The target is a TonB C-terminal domain-containing protein from Sphingomonas.

Its sequence is: MQAAEAATLVLRQVRPCVQQVVNPGPGAERIRVTLRLHYNRDGMLAATPVILGHSGVDAGNAAYVARLNDQLTTVFRNRPLRDMPPALYGAPGGWSDFTLRFRLPG

The starting minibinder is: QARVLDLDDPALDYPMIREFVEKYGDRYSEEEVERLFEKFLREQYGDPPGYSRSRRKRLARMRRRFRRMLREYKRRRRAQ

Folding the sequences together gives this model.
């Protein structure tokens, strides 16, 4: 099974979702958020994304963490994954369950 | 363990471009595929006014690679 194929298809469809994240203020672009996404076989989000952790947090940007978490748990809700290969659903490196690392464009 | 996908990692730029060229390269003219690719980049990365310097450089590299791969693909298909 081609792990790069599933990753390419996932990234292609999640990038438009995360574009909806609004930068809450200066220094927020240093924060990297790690979250877990879980999708059903039909491409619908199976559960609210789970925030797993952060890096790049300092005294100047700590206030923005909650705002980033709130947005990141929301932006995937109404955008199912489309045209995903069923054979790659639950496979290693597949698209049913994966961790996403996010940072605002800087 | 679940796979980690990093939105900043350029490692998937080449596979993404290859898939695009292979999907559209036979069905459309070179000019049409170029227009589709530009639309795709706007969908993926938004409009240019918000780009950082590093984002602009990455997209320029992607465009150069895309054009090279598309020309090679079209040349190869004519030879067959």
């Amino acid at each position: 099974m081609q792990a790069a194929e599933a990753a390419t298809l996932v990234l292609r469809q999640v990038r438009p979702c995360v574009q909806q994240v609004v930068n809450p203020g200066p220094g927020a672009e240093r924060i990297r958020v790690t979250l877990r996404l879980h999708y059903n076989r039909d491409g619908m989000l199976a559960a609210t994304p789970v925030i797993l952790g952060h890096s790049g947090v300092d005294a100047g940007n700590a206030a923005y963490v909650a705002r980033l978490n709130d947005q990141l748990t929301t932006v995937f809700r109404n955008r199912p994954l489309r045209d995903m290969p069923p054979a790659l659903y639950g496979a290693p490196g597949g698209w049913s369950d994966f961790t996403l690392r996010f940072r605002l464009p800087g | 363990q679940a796979r980690v996908l990093d939105l900043d990692d350029p490692a998937l730029d080449y596979p993404m471009i290859r898939e695009f060229v292979e999907k559209y390269g036979d069905r459309y003219s070179e000019e049409e595929v170029e227009r589709l690719f530009e639309k795709f980049l706007r969908e993926q990365y938004g409009d240019p006014p918000g780009y950082s310097r590093s984002r602009r450089k990455r997209l320029a590299r992607m465009r150069r690679r895309f054009r090279r791969m598309l020309r090679e693909y079209k040349r190869r298909r004519r030879a067959q």

All structures and binding outcomes here are computed predictions, with no measurements behind them.

Our first mutant gives the binder isoleucine in place of Arg42 and valine in place of Tyr45, and the predicted effect is strongly negative. Both sit in the second helix, where Tyr45 rests against target Arg15 and Arg42 only grazes target Gln19. The mutant cannot be placed reliably, perhaps because valine lacks the ring's reach.

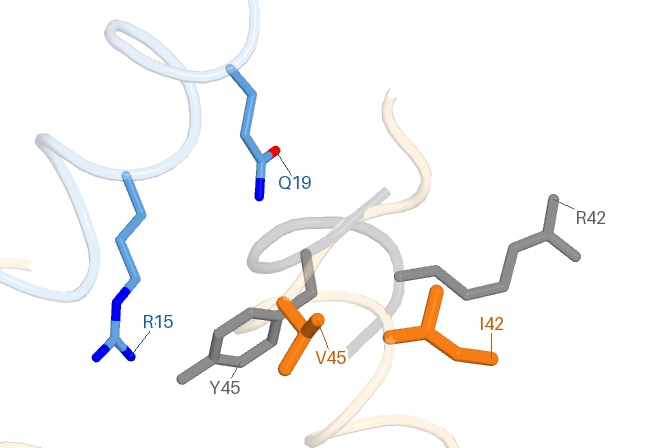
Isoleucine in place of Arg42 and valine in place of Tyr45, with old side chains gray, new ones orange, and target Arg15 and Gln19 blue. Dashes in these pictures mark polar contacts in a single prediction; some don't hold up in repeat predictions, and the text doesn't count them.

With phenylalanine in place of Ala2, the modelled interaction is essentially unchanged. This loop alanine skims target residues 97 to 99. The ring lies against target Arg36 and Asp97, but binder Leu7 loses target Leu11, so gain and loss may cancel. The starting design remains the running best.

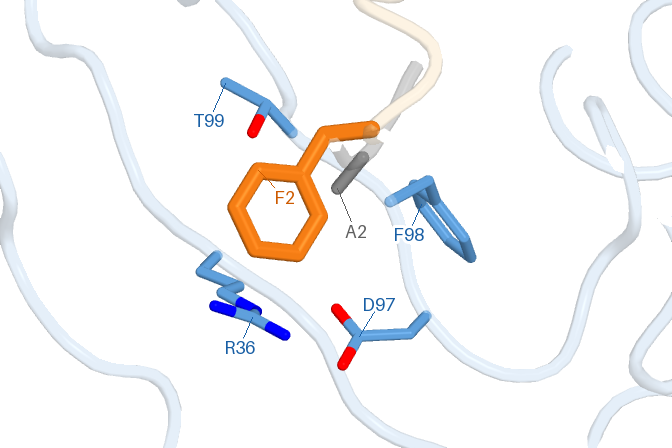
Phenylalanine in place of Ala2, near target Arg36 and Asp97.

Threonine in place of Arg42 and serine in place of Tyr45 make a poorer predicted binder. No dependable pose emerges, but this pair again removes the ring beside target Arg15, the likelier loss.

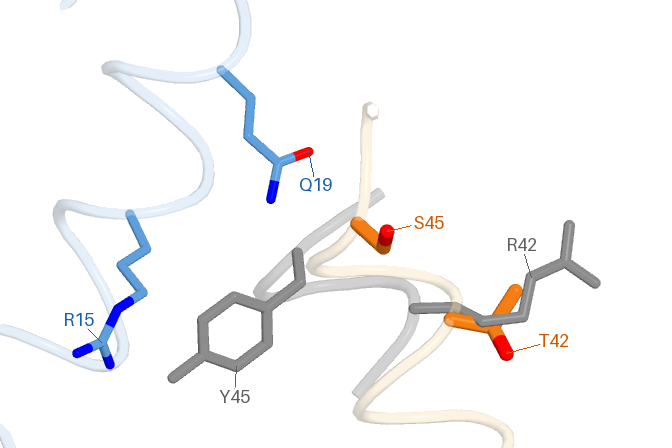
Threonine in place of Arg42 and serine in place of Tyr45, overlaid on the earlier pose by target Arg15 and Gln19.

Next come threonine in place of Val4 and tyrosine in place of Arg58, and the modelled interaction gets much weaker. Val4, on the binder's strand, touches target Thr99 and Arg101, while Arg58, in the third helix, sits near the like-charged target Arg15. Removing that repulsion sounds helpful, but without a trustworthy pose we cannot apportion blame.

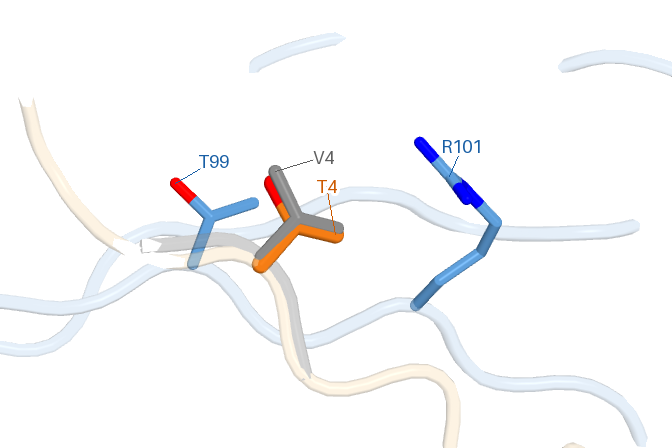
Threonine in place of Val4, beside target Thr99 and Arg101.

The mutant with isoleucine in place of Leu5 and serine in place of Met16 is inferior by the score. Leu5 nestles among target Ala7, Val10, Leu11 and Phe98, its backbone hydrogen-bonded to target Thr99 and Arg101. Met16, in the first helix, merely brushes the target. The new arrangement is uncertain, though isoleucine's earlier branching may fit less well.

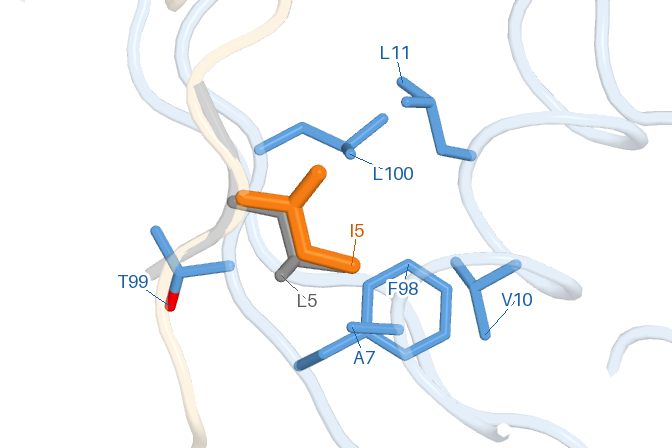
Isoleucine in place of Leu5, among target Ala7, Val10, Leu11 and Phe98.

For phenylalanine in place of Arg3 with alanine in place of Leu7, the predicted effect is negative. These loop residues flank the binder's strand: Arg3 hydrogen-bonds to the backbone of target Ala3, and Leu7 meets target Leu11, Val18, Leu100 and Phe102. Alanine would probably leave that greasy patch uncovered, but there is no reliable pose to check.

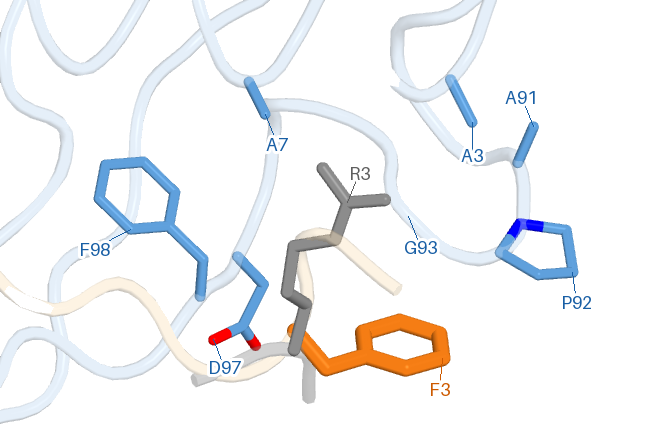
Phenylalanine in place of Arg3, near target Ala3 and Gly93.

Now take valine in place of Leu12 and leucine in place of Phe40: the modelled interaction gets much stronger. In the first helix, valine keeps target Leu11 but releases target Ala7; in the second, leucine still leans on target Arg12. Binder Asp13 gains a salt bridge to target Arg15, binder Met16 reaches target Leu11, and binder Leu5 trades target Ala7, Leu11 and Phe98 for Leu100. Smaller side chains may let the helices settle better. Both substitutions enter the running best.

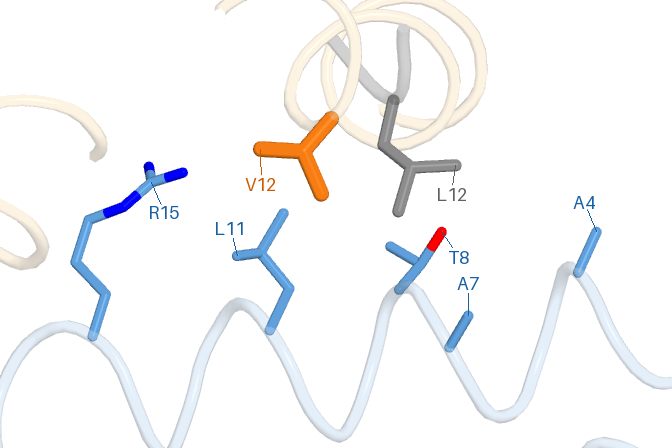
Valine in place of Leu12, near target Ala7, Leu11 and Arg15.

Glutamine in place of Asp6 gives a far poorer predicted binder. This strand aspartate lies against target Arg101, and the mutant finds no convincing position. Glutamine is longer and neutral, so losing the attraction to arginine is a plausible cause.

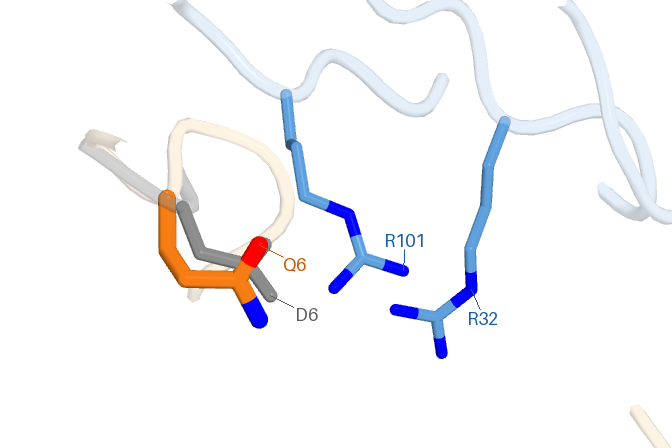
Glutamine in place of Asp6, beside target Arg32 and Arg101.

With phenylalanine in place of Tyr45, the predicted effect is positive. Tyrosine hydrogen-bonds to target Arg15 and touches both it and target Gln19; phenylalanine keeps only the packing against Arg15. The ring apparently suffices, although the contacts don't explain why shedding the hydroxyl helps. We carry Phe45 forward.

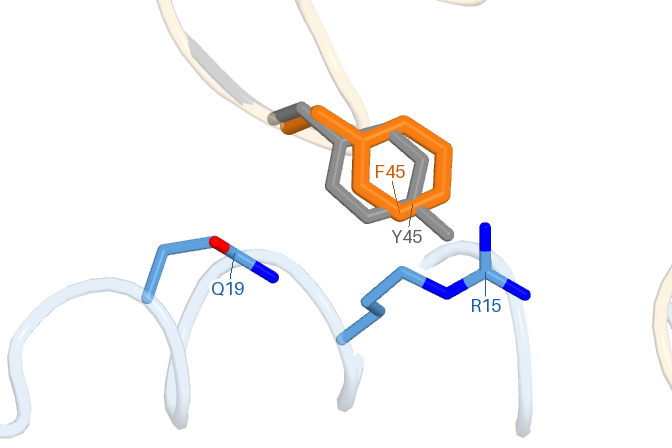
Phenylalanine in place of Tyr45, beside target Arg15 and Gln19.

Leucine in place of Val12 restores the original residue and is far inferior by the score. Valine by now only skims target Leu11 and Arg15, whereas leucine presses on target Ala7 and Leu11. Binder Leu5 and Leu7 regain some packing, but Asp13 loses its salt bridge and Met16 leaves target Leu11 and Arg12. This isolates position 12, and suggests that extra bulk props the first helix away.

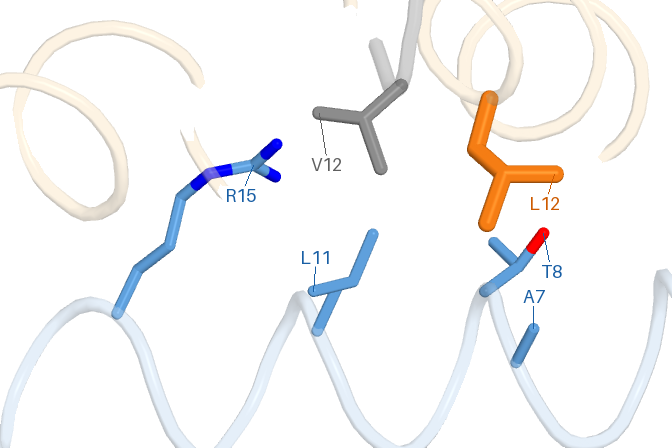
Leucine in place of Val12, near target Ala7 and Leu11.

Proline in place of Ala2 has a neutral predicted effect. Either residue makes only glancing contact around target Asp97, and the running best keeps alanine.

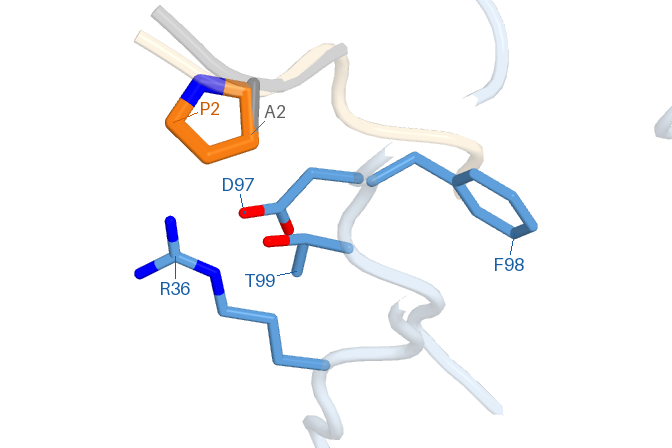
Proline in place of Ala2, near target Asp97, Phe98 and Thr99.

Put glutamine in place of Asp8, and the modelled interaction gets far weaker. This loop aspartate forms salt bridges with target Arg32 and Arg103. A neutral amide cannot do that, which may be why no credible pose remains.

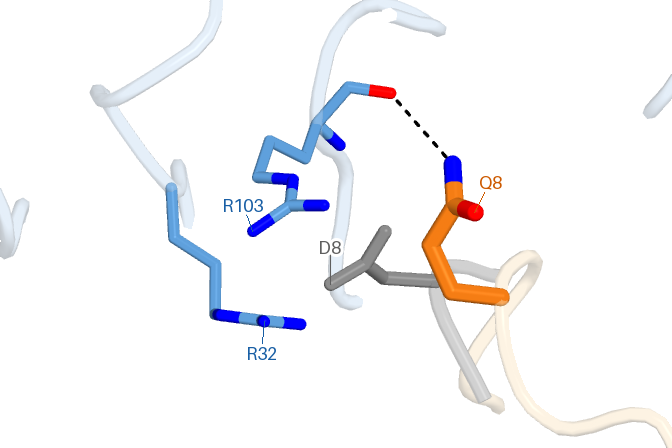
Glutamine in place of Asp8, beside target Arg32 and Arg103.

For arginine in place of Glu43, the predicted effect is strongly negative. From the second helix, the glutamate forms a salt bridge with target Arg12. The mutant's placement is unresolved, but reversing the charge presumably turns attraction into repulsion.

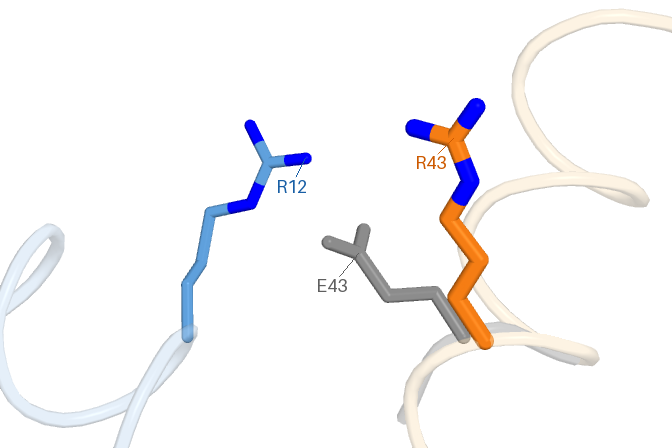
Arginine in place of Glu43, overlaid on the earlier pose by target Arg12.

The mutant with leucine in place of Arg3 and glutamate in place of Tyr14 is a better predicted binder. Leucine gives up arginine's hydrogen bonds to the backbone of target Ala3 and Gly93, but adds packing against target Val10 and Phe98 and keeps the backbone pairing with target Thr99. Binder Gln1 now bonds to target Gly93, backbone to backbone. Position 14 makes no lasting target contact either way, so leucine's hydrophobic fit is the likelier explanation, though it is not tested alone. Both substitutions are kept.

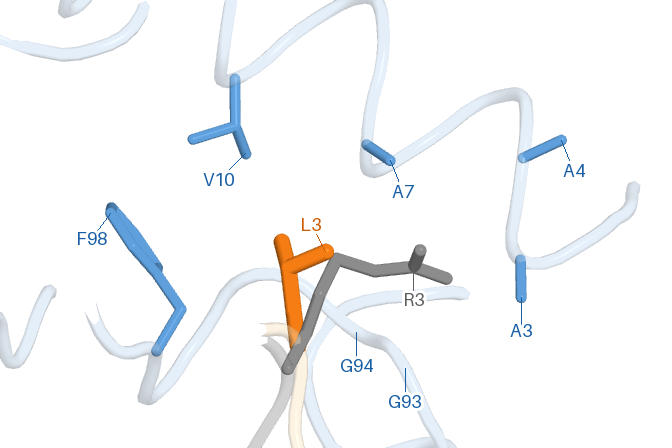
Leucine in place of Arg3, among target Ala7, Val10, Gly93 and Phe98.

Isoleucine in place of Leu5 with glutamate in place of Asp8 is far inferior by the score. Isoleucine retains leucine's contacts and adds target Ala7, but glutamate loses the salt bridges to target Arg32 and Arg103. Binder Asp13 also loses its bridge to target Arg15. The longer acid may be mispositioned, although either substitution could contribute.

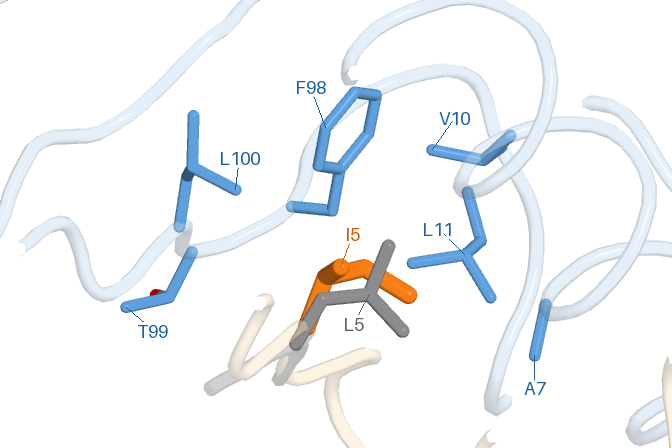
Isoleucine in place of Leu5, near target Ala7, Val10, Leu11 and Leu100.

Pair isoleucine in place of Leu5 with alanine in place of Pro15, and the modelled interaction gets much weaker. Position 5 keeps its partners, and position 15, in the first helix, still just grazes target Thr8. Elsewhere, binder Met16 loses target Thr8, and binder Ser54 loses its hydrogen bond to target Gly106. These modest changes don't readily explain so large a drop.

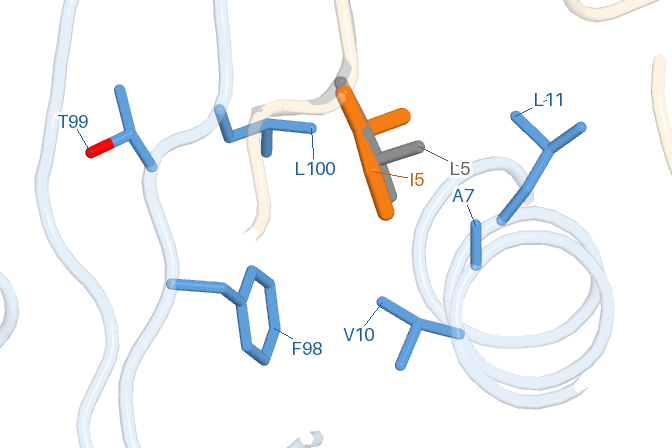
Isoleucine in place of Leu5, beside target Val10, Leu11 and Leu100.

Glutamate in place of Asp8 with alanine in place of Pro15 makes a much poorer predicted binder. The salt bridges to target Arg32 and Arg103 vanish again, now with binder Leu5 retained. That suggests length matters as well as charge at position 8, though neither substitution is tested alone.

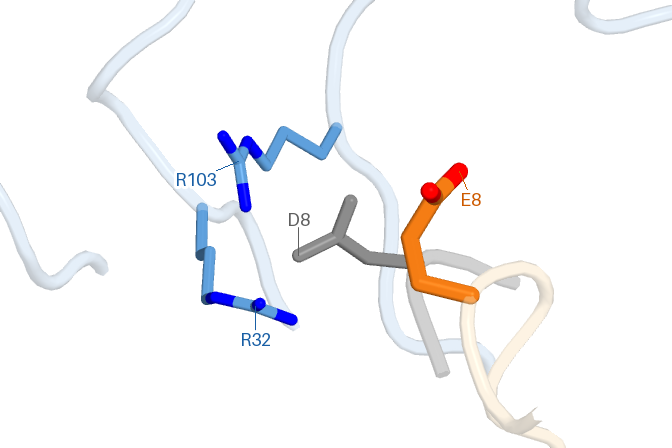
Glutamate in place of Asp8, beside target Arg32 and Arg103.

The overall best, a far better predicted binder than the start, carries Leu3, Val12, Glu14, Leu40 and Phe45: QALVLDLDDPAVDEPMIREFVEKYGDRYSEEEVERLFEKLLREQFGDPPGYSRSRRKRLARMRRRFRRMLREYKRRRRAQ

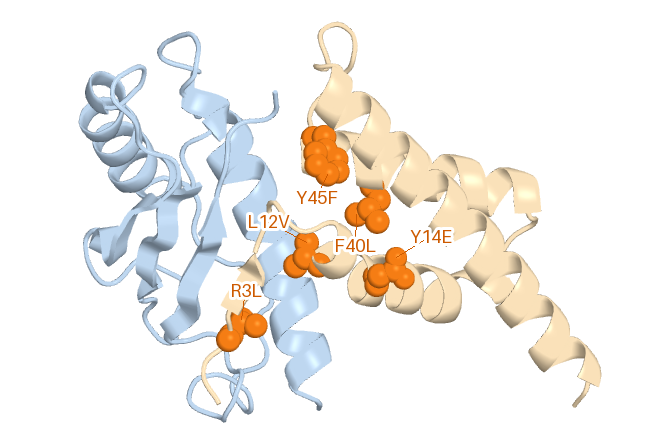
The final complex, with the target pale blue, the binder pale orange and the substituted side chains as orange spheres.

So what does this target want? The predictions favor a binder strand that pairs with the backbone of target Thr99 and Arg101, with leucines at binder positions 3, 5 and 7 covering the neighboring hydrophobic surface. They favor acids facing the target's arginines: Asp6 at Arg101, Asp8 at Arg32 and Arg103, Asp13 at Arg15, and Glu43 at Arg12. In the binder's helices, they favor a compact Val12 alongside Met16 at target Leu11, Leu40 and Gln44 against target Arg12, and a phenylalanine ring at position 45 against target Arg15.

Binder position 2 appears tolerant. The predictions argue against neutralizing or reversing the interface acids and against enlarging Val12. More tentatively, since these substitutions come only in pairs, they also discourage lengthening Asp8, using isoleucine at position 5, trimming Leu7 or removing the ring at position 45.